# Designing a minibinder against adenylate kinase

The target was adenylate kinase from the Microgenomates group, an enzyme that transfers phosphate between adenine nucleotides.

Target sequence: MTIIIMGPQGSGKSTQADLLSQQLNLPHIETGEIYRRLSQENSPLGQKVKEILDKGDLIDDQTTFEVVDKYLAAITGGFIIDGFPRTLIQAQRERFPIDKVVYLRLSDDQAVKRLMRRGRADDTPAVIKERLNLYHSQTEPILDHYRQSGKLVEIDGRGTIEQVNQLIKNAISP

The starting design was a largely helical minibinder of 72 residues: MLSLEERKRMYRRQAKYYRRLYKANGGKLPEDKDDIDLMFLTMFEIQKLKDAGLLTDEEYFSDEDDEEEEEQ

The site on the target combined basic residues (Lys13, Arg86, Arg120, Arg131), nonpolar and aromatic ones (Tyr35, Leu53, Leu58, Ile59, Leu134, Tyr135) and acidic ones such as Glu130. The binder met it mainly through its first two helices and the loop between them.

All structures and effects here were computed by modelling the interface, and none was measured. Each design edited the binder and was compared with the baseline, the best design up to that point.

## Design 1

Phe40Tyr, Leu41Pro and Phe44Asp together had a strongly negative predicted effect. In the binder's second helix, Phe40 had rested against the target's Tyr35, Ile59 and Arg86, Leu41 against Leu134, Tyr135 and Gln138, and Phe44 against Leu58, Thr87 and Gln138. The edited binder could not be placed reliably. Proline disrupts helices and aspartate is costly to bury, so either may have contributed.

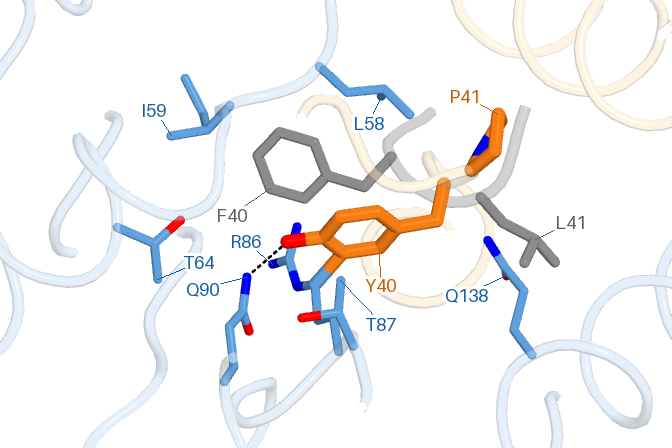
Phe40Tyr and Leu41Pro (old side chains gray, new ones orange) near the target's Ile59, Arg86 and Gln138 (blue). Throughout, dashed lines are the polar contacts of just the one model drawn; some don't hold up in repeat predictions, and the text doesn't count them.

## Design 2

With Met1Tyr and Phe40Asp, the design was predicted to bind much worse, and again its position was uncertain. The binder's terminal Met1 had only grazed the target's Glu130. The likelier cause was therefore position 40, where a short, charged side chain replaced a ring seated against the target's Tyr35 and Ile59.

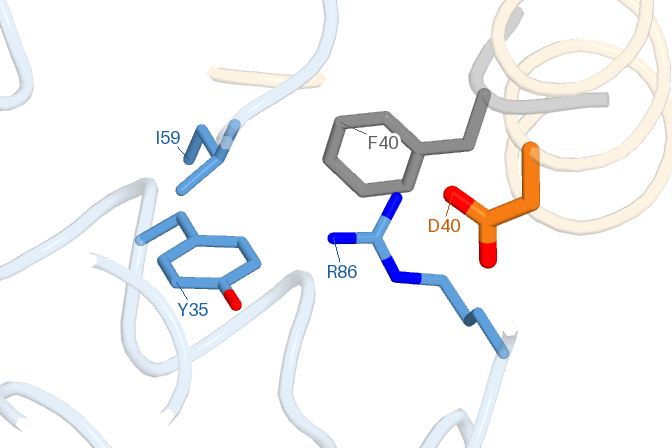
Phe40Asp with the target's Tyr35, Ile59 and Arg86.

## Design 3

Leu29Phe, Asp34Ala and Asp37Glu gave what was expected to be a weaker binder. In the binder's loop, Phe29 kept leucine's contacts with the target's Tyr35, Arg36 and Leu53 and added Gly32. In the second helix, Ala34 retained a backbone hydrogen bond to the target's Gln9 but no longer nestled against it, while Glu37 preserved the salt bridges to Lys13 and Arg86. The binder's Asp32 lost its bridge to Arg120. These mixed changes did not single out a cause.

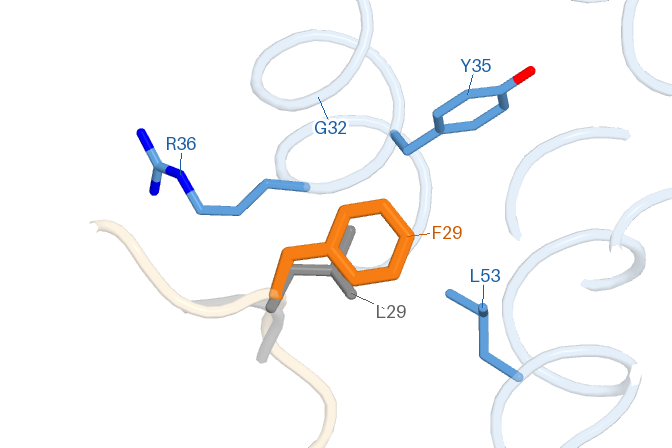
Leu29Phe with the target's Gly32, Tyr35, Arg36 and Leu53.

## Design 4

The predicted effect of Leu29Phe, Met43Glu and Phe44Met was negative. No dependable binding arrangement emerged. The binder's Met43 had lain against the target's Asp57 and Leu58, so glutamate there may have met charge repulsion, and Met44 lacked the ring that had covered Leu58 and Thr87.

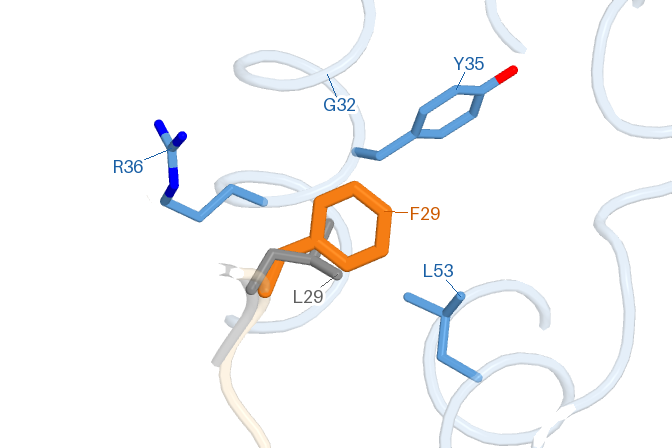
Leu29Phe beside the target's Tyr35, Arg36 and Leu53.

## Design 5

A design carrying Met10Ile and Ile36Leu was predicted to bind better, and it became the baseline. In the first helix, Ile10 only brushed the target's Val127 and Glu130, which methionine had contacted more fully. In the second, Leu36 stayed against the target's Gly32. The binder also gained hydrogen bonds from the Leu29 backbone to Arg36 and from Lys33 to Ser14, although the Asp32 bridge and Phe40's contact with Ile59 disappeared. Leucine favors helices more than isoleucine does, which may have helped seat this segment.

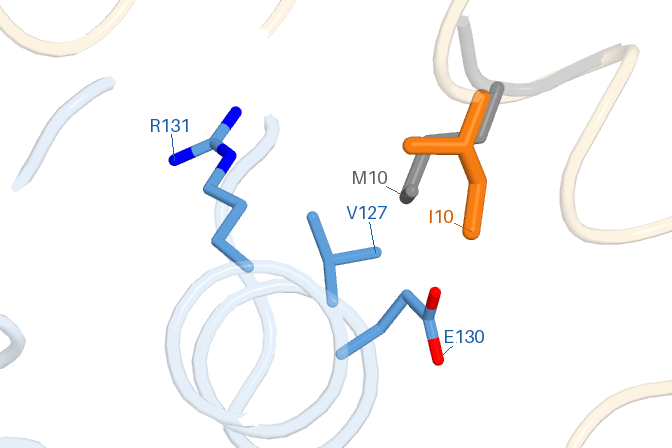
Met10Ile with the target's Val127, Glu130 and Arg131.

## Design 6

Leu38Phe and Leu41Phe, both in the second helix, were expected to make a weaker binder. Phe38 added the target's Gln9 to its contact with Arg131, but Phe41 kept Tyr135 while losing Leu134. The binder shifted, and its Arg7 and Tyr11 left the target's Glu130. The two rings may have been too bulky together.

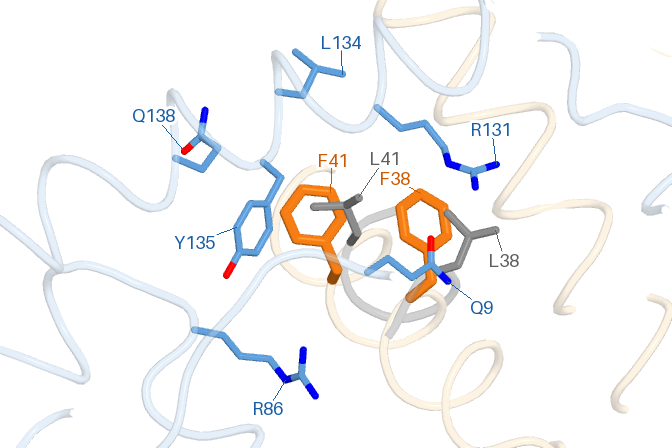
Leu38Phe and Leu41Phe near the target's Gln9, Arg131, Leu134 and Tyr135.

## Design 7

For Glu45Pro with Phe61Trp, the predicted effect was negative. Pro45 gave up glutamate's contact with the target's Leu134 and probably strained the second helix. In the third helix, Trp61 made fuller contact with the target's Lys55 than phenylalanine had, but elsewhere the binder's Lys33 lost its hydrogen bond to Ser14.

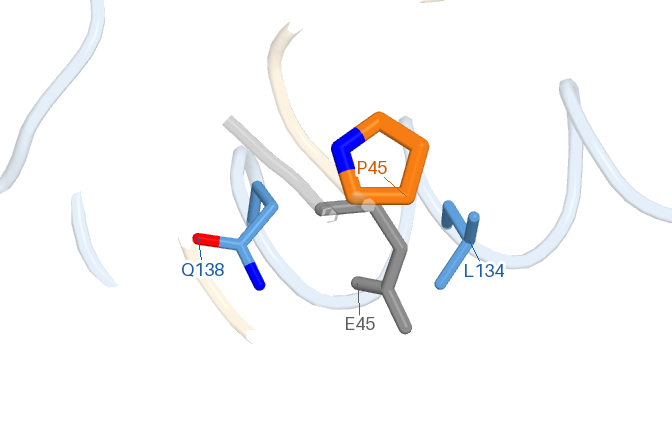
Glu45Pro with the target's Leu134 and Gln138.

## Design 8

Leu38Gln and Gln47Val left predicted binding about the same, so neither was kept. Both second-helix positions retained their partners on the target, Arg131 for residue 38 and Leu58 for residue 47. As the binder shifted, its Arg13 formed a salt bridge with the target's Glu130, while Leu2, Arg7 and Tyr11 lost contacts there. The exchanges apparently balanced.

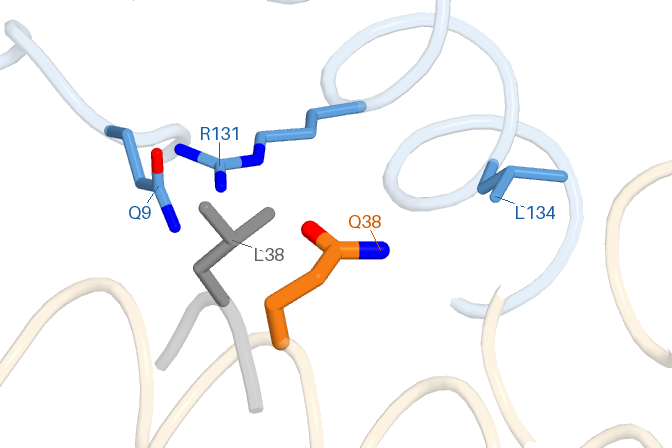
Leu38Gln with the target's Gln9, Arg131 and Leu134.

## Design 9

The predicted effect of Gln14Glu and Leu41His was neutral, and the baseline stood. In the first helix, Gln14 had hydrogen-bonded to the target's Arg131. Glu14 formed salt bridges with Arg120 and Arg131, but also sat near the like-charged Asp123. His41 held Tyr135 and lost Leu134, and the binder shifted. Better charge pairing may have been offset by poorer nonpolar contact.

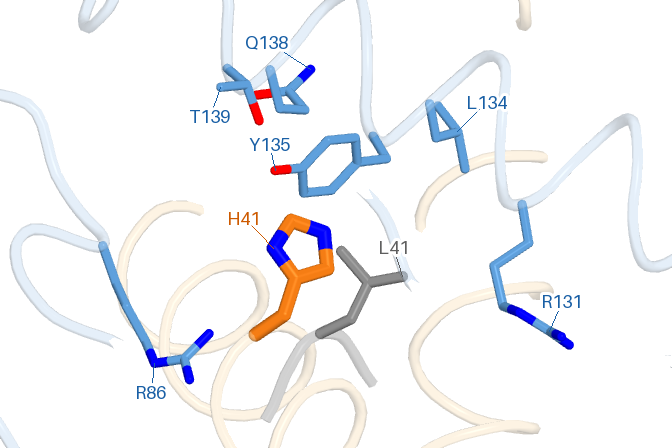
Leu41His near the target's Leu134, Tyr135 and Gln138.

## Design 10

With Leu38Phe, Glu45Val and Ile46Gly, the design was expected to be a stronger binder, and all three edits were carried forward. Phe38 reached the target's Leu134 as well as Arg131. Val45 lay against Gln138, whereas glutamate had met Leu134. Gly46 skimmed Leu58, where isoleucine had made no consistent contact. The binder shifted, bringing its Ile10 onto Glu130 and Leu134.

Leu38Phe had also appeared in design 6, with the opposite outcome. The ring may have fitted better beside Leu41 than beside Phe41, although the edits at 45 and 46 could also explain the difference.

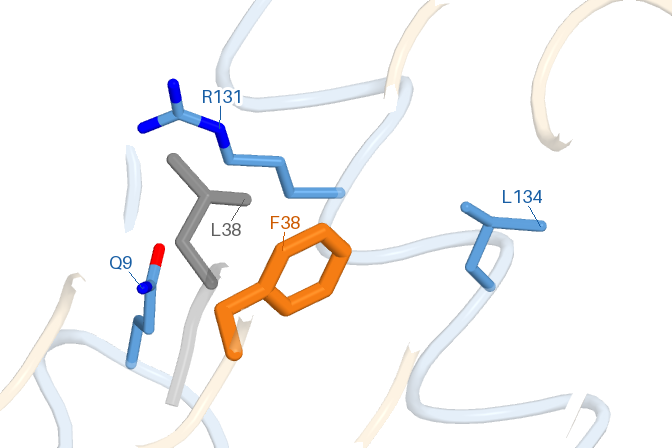
Leu38Phe with the target's Gln9, Arg131 and Leu134.

## Design 11

The design with Tyr17Arg, Leu41Asp and Tyr60Leu was predicted to bind worse. Asp41 gained a salt bridge to the target's Arg86 but surrendered leucine's contacts with Tyr135 and Gln138. In the first helix, Arg17 touched Val127 in place of tyrosine's hydrogen bond to Asp122. In the third, Leu60 lost tyrosine's hold on Gly56 and Leu58. The new charge pair seemingly could not repay these losses.

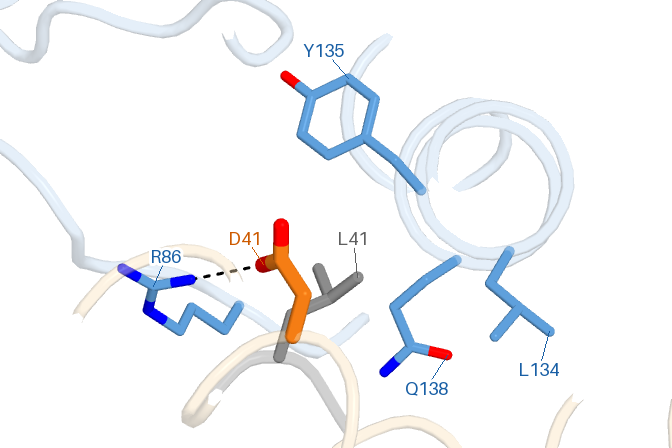
Leu41Asp with the target's Arg86, Leu134, Tyr135 and Gln138.

## Design 12

Tyr11Trp and Leu29Tyr had a large negative predicted effect. In the first helix, Trp11 pressed more closely on the target's Leu134. Tyr29 still lay against Arg36 and Leu53, but its backbone hydrogen bond to Arg36 was gone. Extra bulk may have displaced the loop, though the contact changes were modest for so large a decline.

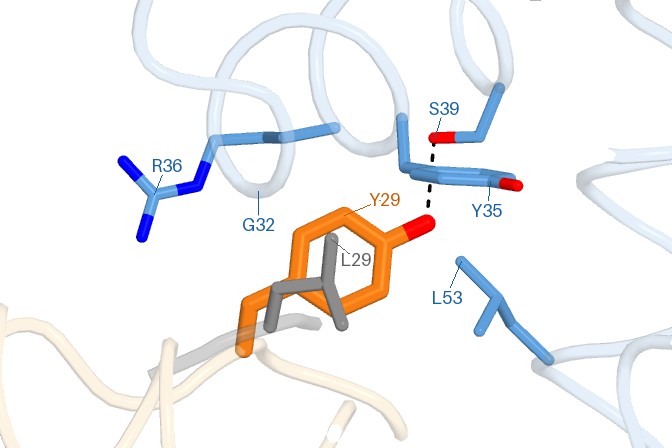
Leu29Tyr with the target's Tyr35, Arg36 and Leu53.

## Design 13

Gln14Leu, Tyr18Asp and Leu29Asn produced what was expected to be a much weaker binder. Leu14 lay against the target's Glu130 and Arg131 but could not hydrogen-bond to them as glutamine had. Asp18, also in the first helix, lost tyrosine's light touch on Arg131. Asn29 left Arg36 and scarcely reached Leu53. Together with the aromatic variants, this suggested that position 29 suited a medium-sized nonpolar side chain, although it was never edited alone.

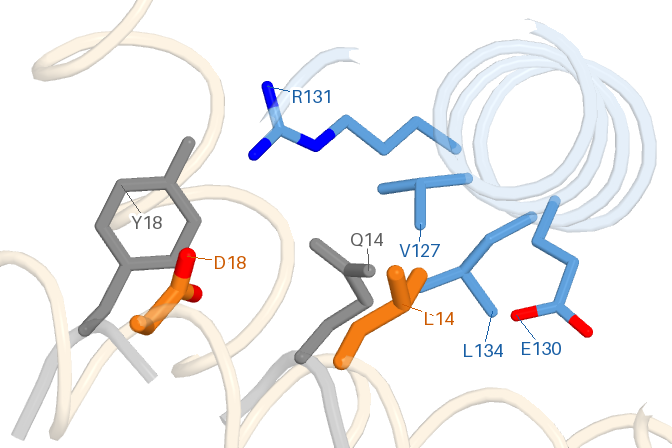
Gln14Leu and Tyr18Asp with the target's Glu130, Arg131 and Leu134.

## Design 14

The predicted effect of Tyr11Leu and Gln14Glu was positive, making this the new baseline. Leu11, like tyrosine, was only a marginal neighbor of the target's Leu134. Glu14 traded hydrogen bonds to Glu130 and Arg131 for a salt bridge with Arg120, while resting against Arg131. The binder's Arg9 gained a bridge to Glu130, though Asp32 and Asp35 lost theirs to Arg120. An acid plausibly suited the nearby arginines, but design 9 had included Gln14Glu without a net gain, so the credit stayed with the pair.

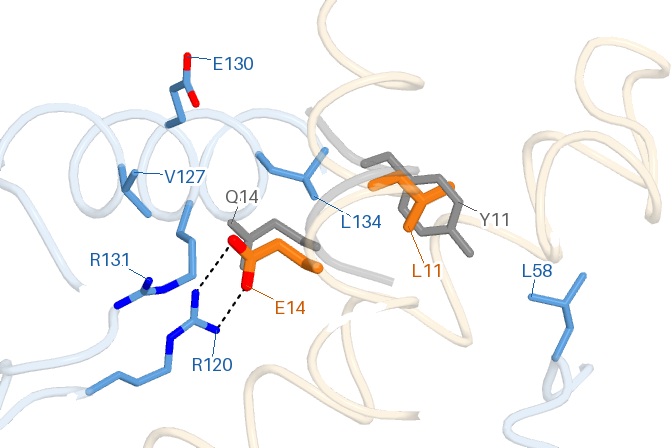
Gln14Glu and Tyr11Leu with the target's Arg120, Glu130, Arg131 and Leu134.

## Design 15

After Asp37Glu, Phe38Trp and Phe40Trp, the binder was predicted to bind worse. Glu37 kept the salt bridge to the target's Arg86 but lost the one to Lys13. Trp38 reached Leu115 and Leu132 while leaving Leu134, and Trp40 lost Gly32. The binder shifted, suggesting that three enlarged side chains overfilled this part of the site.

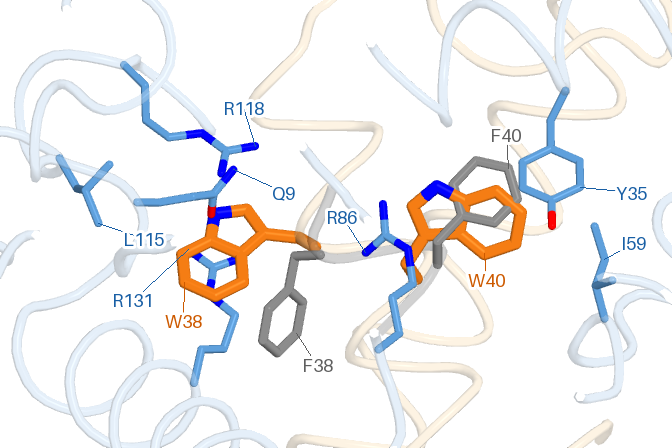
Phe38Trp and Phe40Trp near the target's Tyr35, Ile59, Leu115 and Arg131.

## Design 16

Phe61Leu and Glu69Asp made no appreciable difference to predicted binding and were not kept. Leu61 only skimmed the target's Lys55 and Asp57, where phenylalanine had rested, and residue 69 in the fourth helix made no consistent contact in either form. Both positions seemed peripheral.

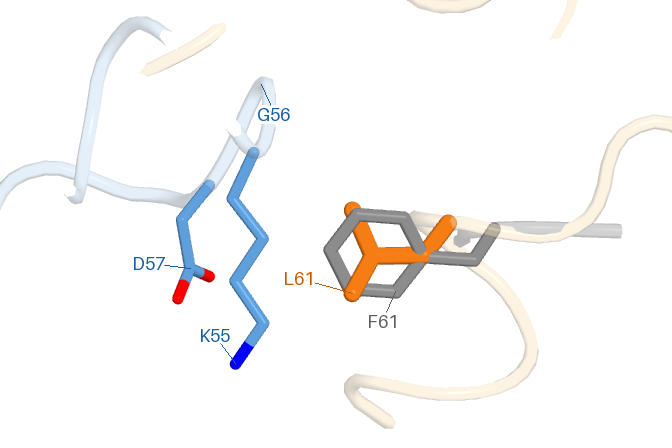
Phe61Leu with the target's Lys55, Gly56 and Asp57.

## The resulting binder

Design 14 was the best overall. It was predicted to bind far better than the starting design, with a confidently modelled interface, and carried Met10Ile, Tyr11Leu, Gln14Glu, Ile36Leu, Leu38Phe, Glu45Val and Ile46Gly.

Final sequence: MLSLEERKRILRREAKYYRRLYKANGGKLPEDKDDLDFMFLTMFVGQKLKDAGLLTDEEYFSDEDDEEEEEQ

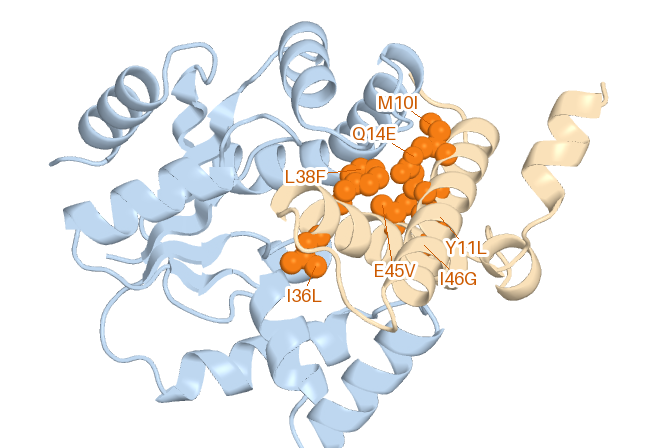
The final complex, with the target pale blue, the binder pale orange and side chains that differ from the start as orange spheres.

## What the predictions favor

Because edits came in groups, preferences at single positions were inferences. The predictions favored a nonpolar face on the binder's second helix: Phe40 against the target's Tyr35, Leu53 and Ile59, Leu41 against Tyr135 and Gln138, and Phe44 against Ile59, Thr64 and Thr87. Phe38 suited Arg131 and Leu134 when accompanied by Leu41, Val45 and Gly46. In the loop, leucine at 29 was preferred against Arg36 and Leu53.

Around this core, the predictions favored complementary charges: the binder's Asp37 facing Lys13 and Arg86, Glu14 facing Arg120, and Arg9 and Arg13 facing Glu130.

The changes to avoid were those seen in designs predicted to bind worse: proline in the second helix, acids at 40, 41, 43 or 44, aromatic residues or asparagine at 29, and lengthening Asp37 while enlarging 38 and 40 to tryptophan.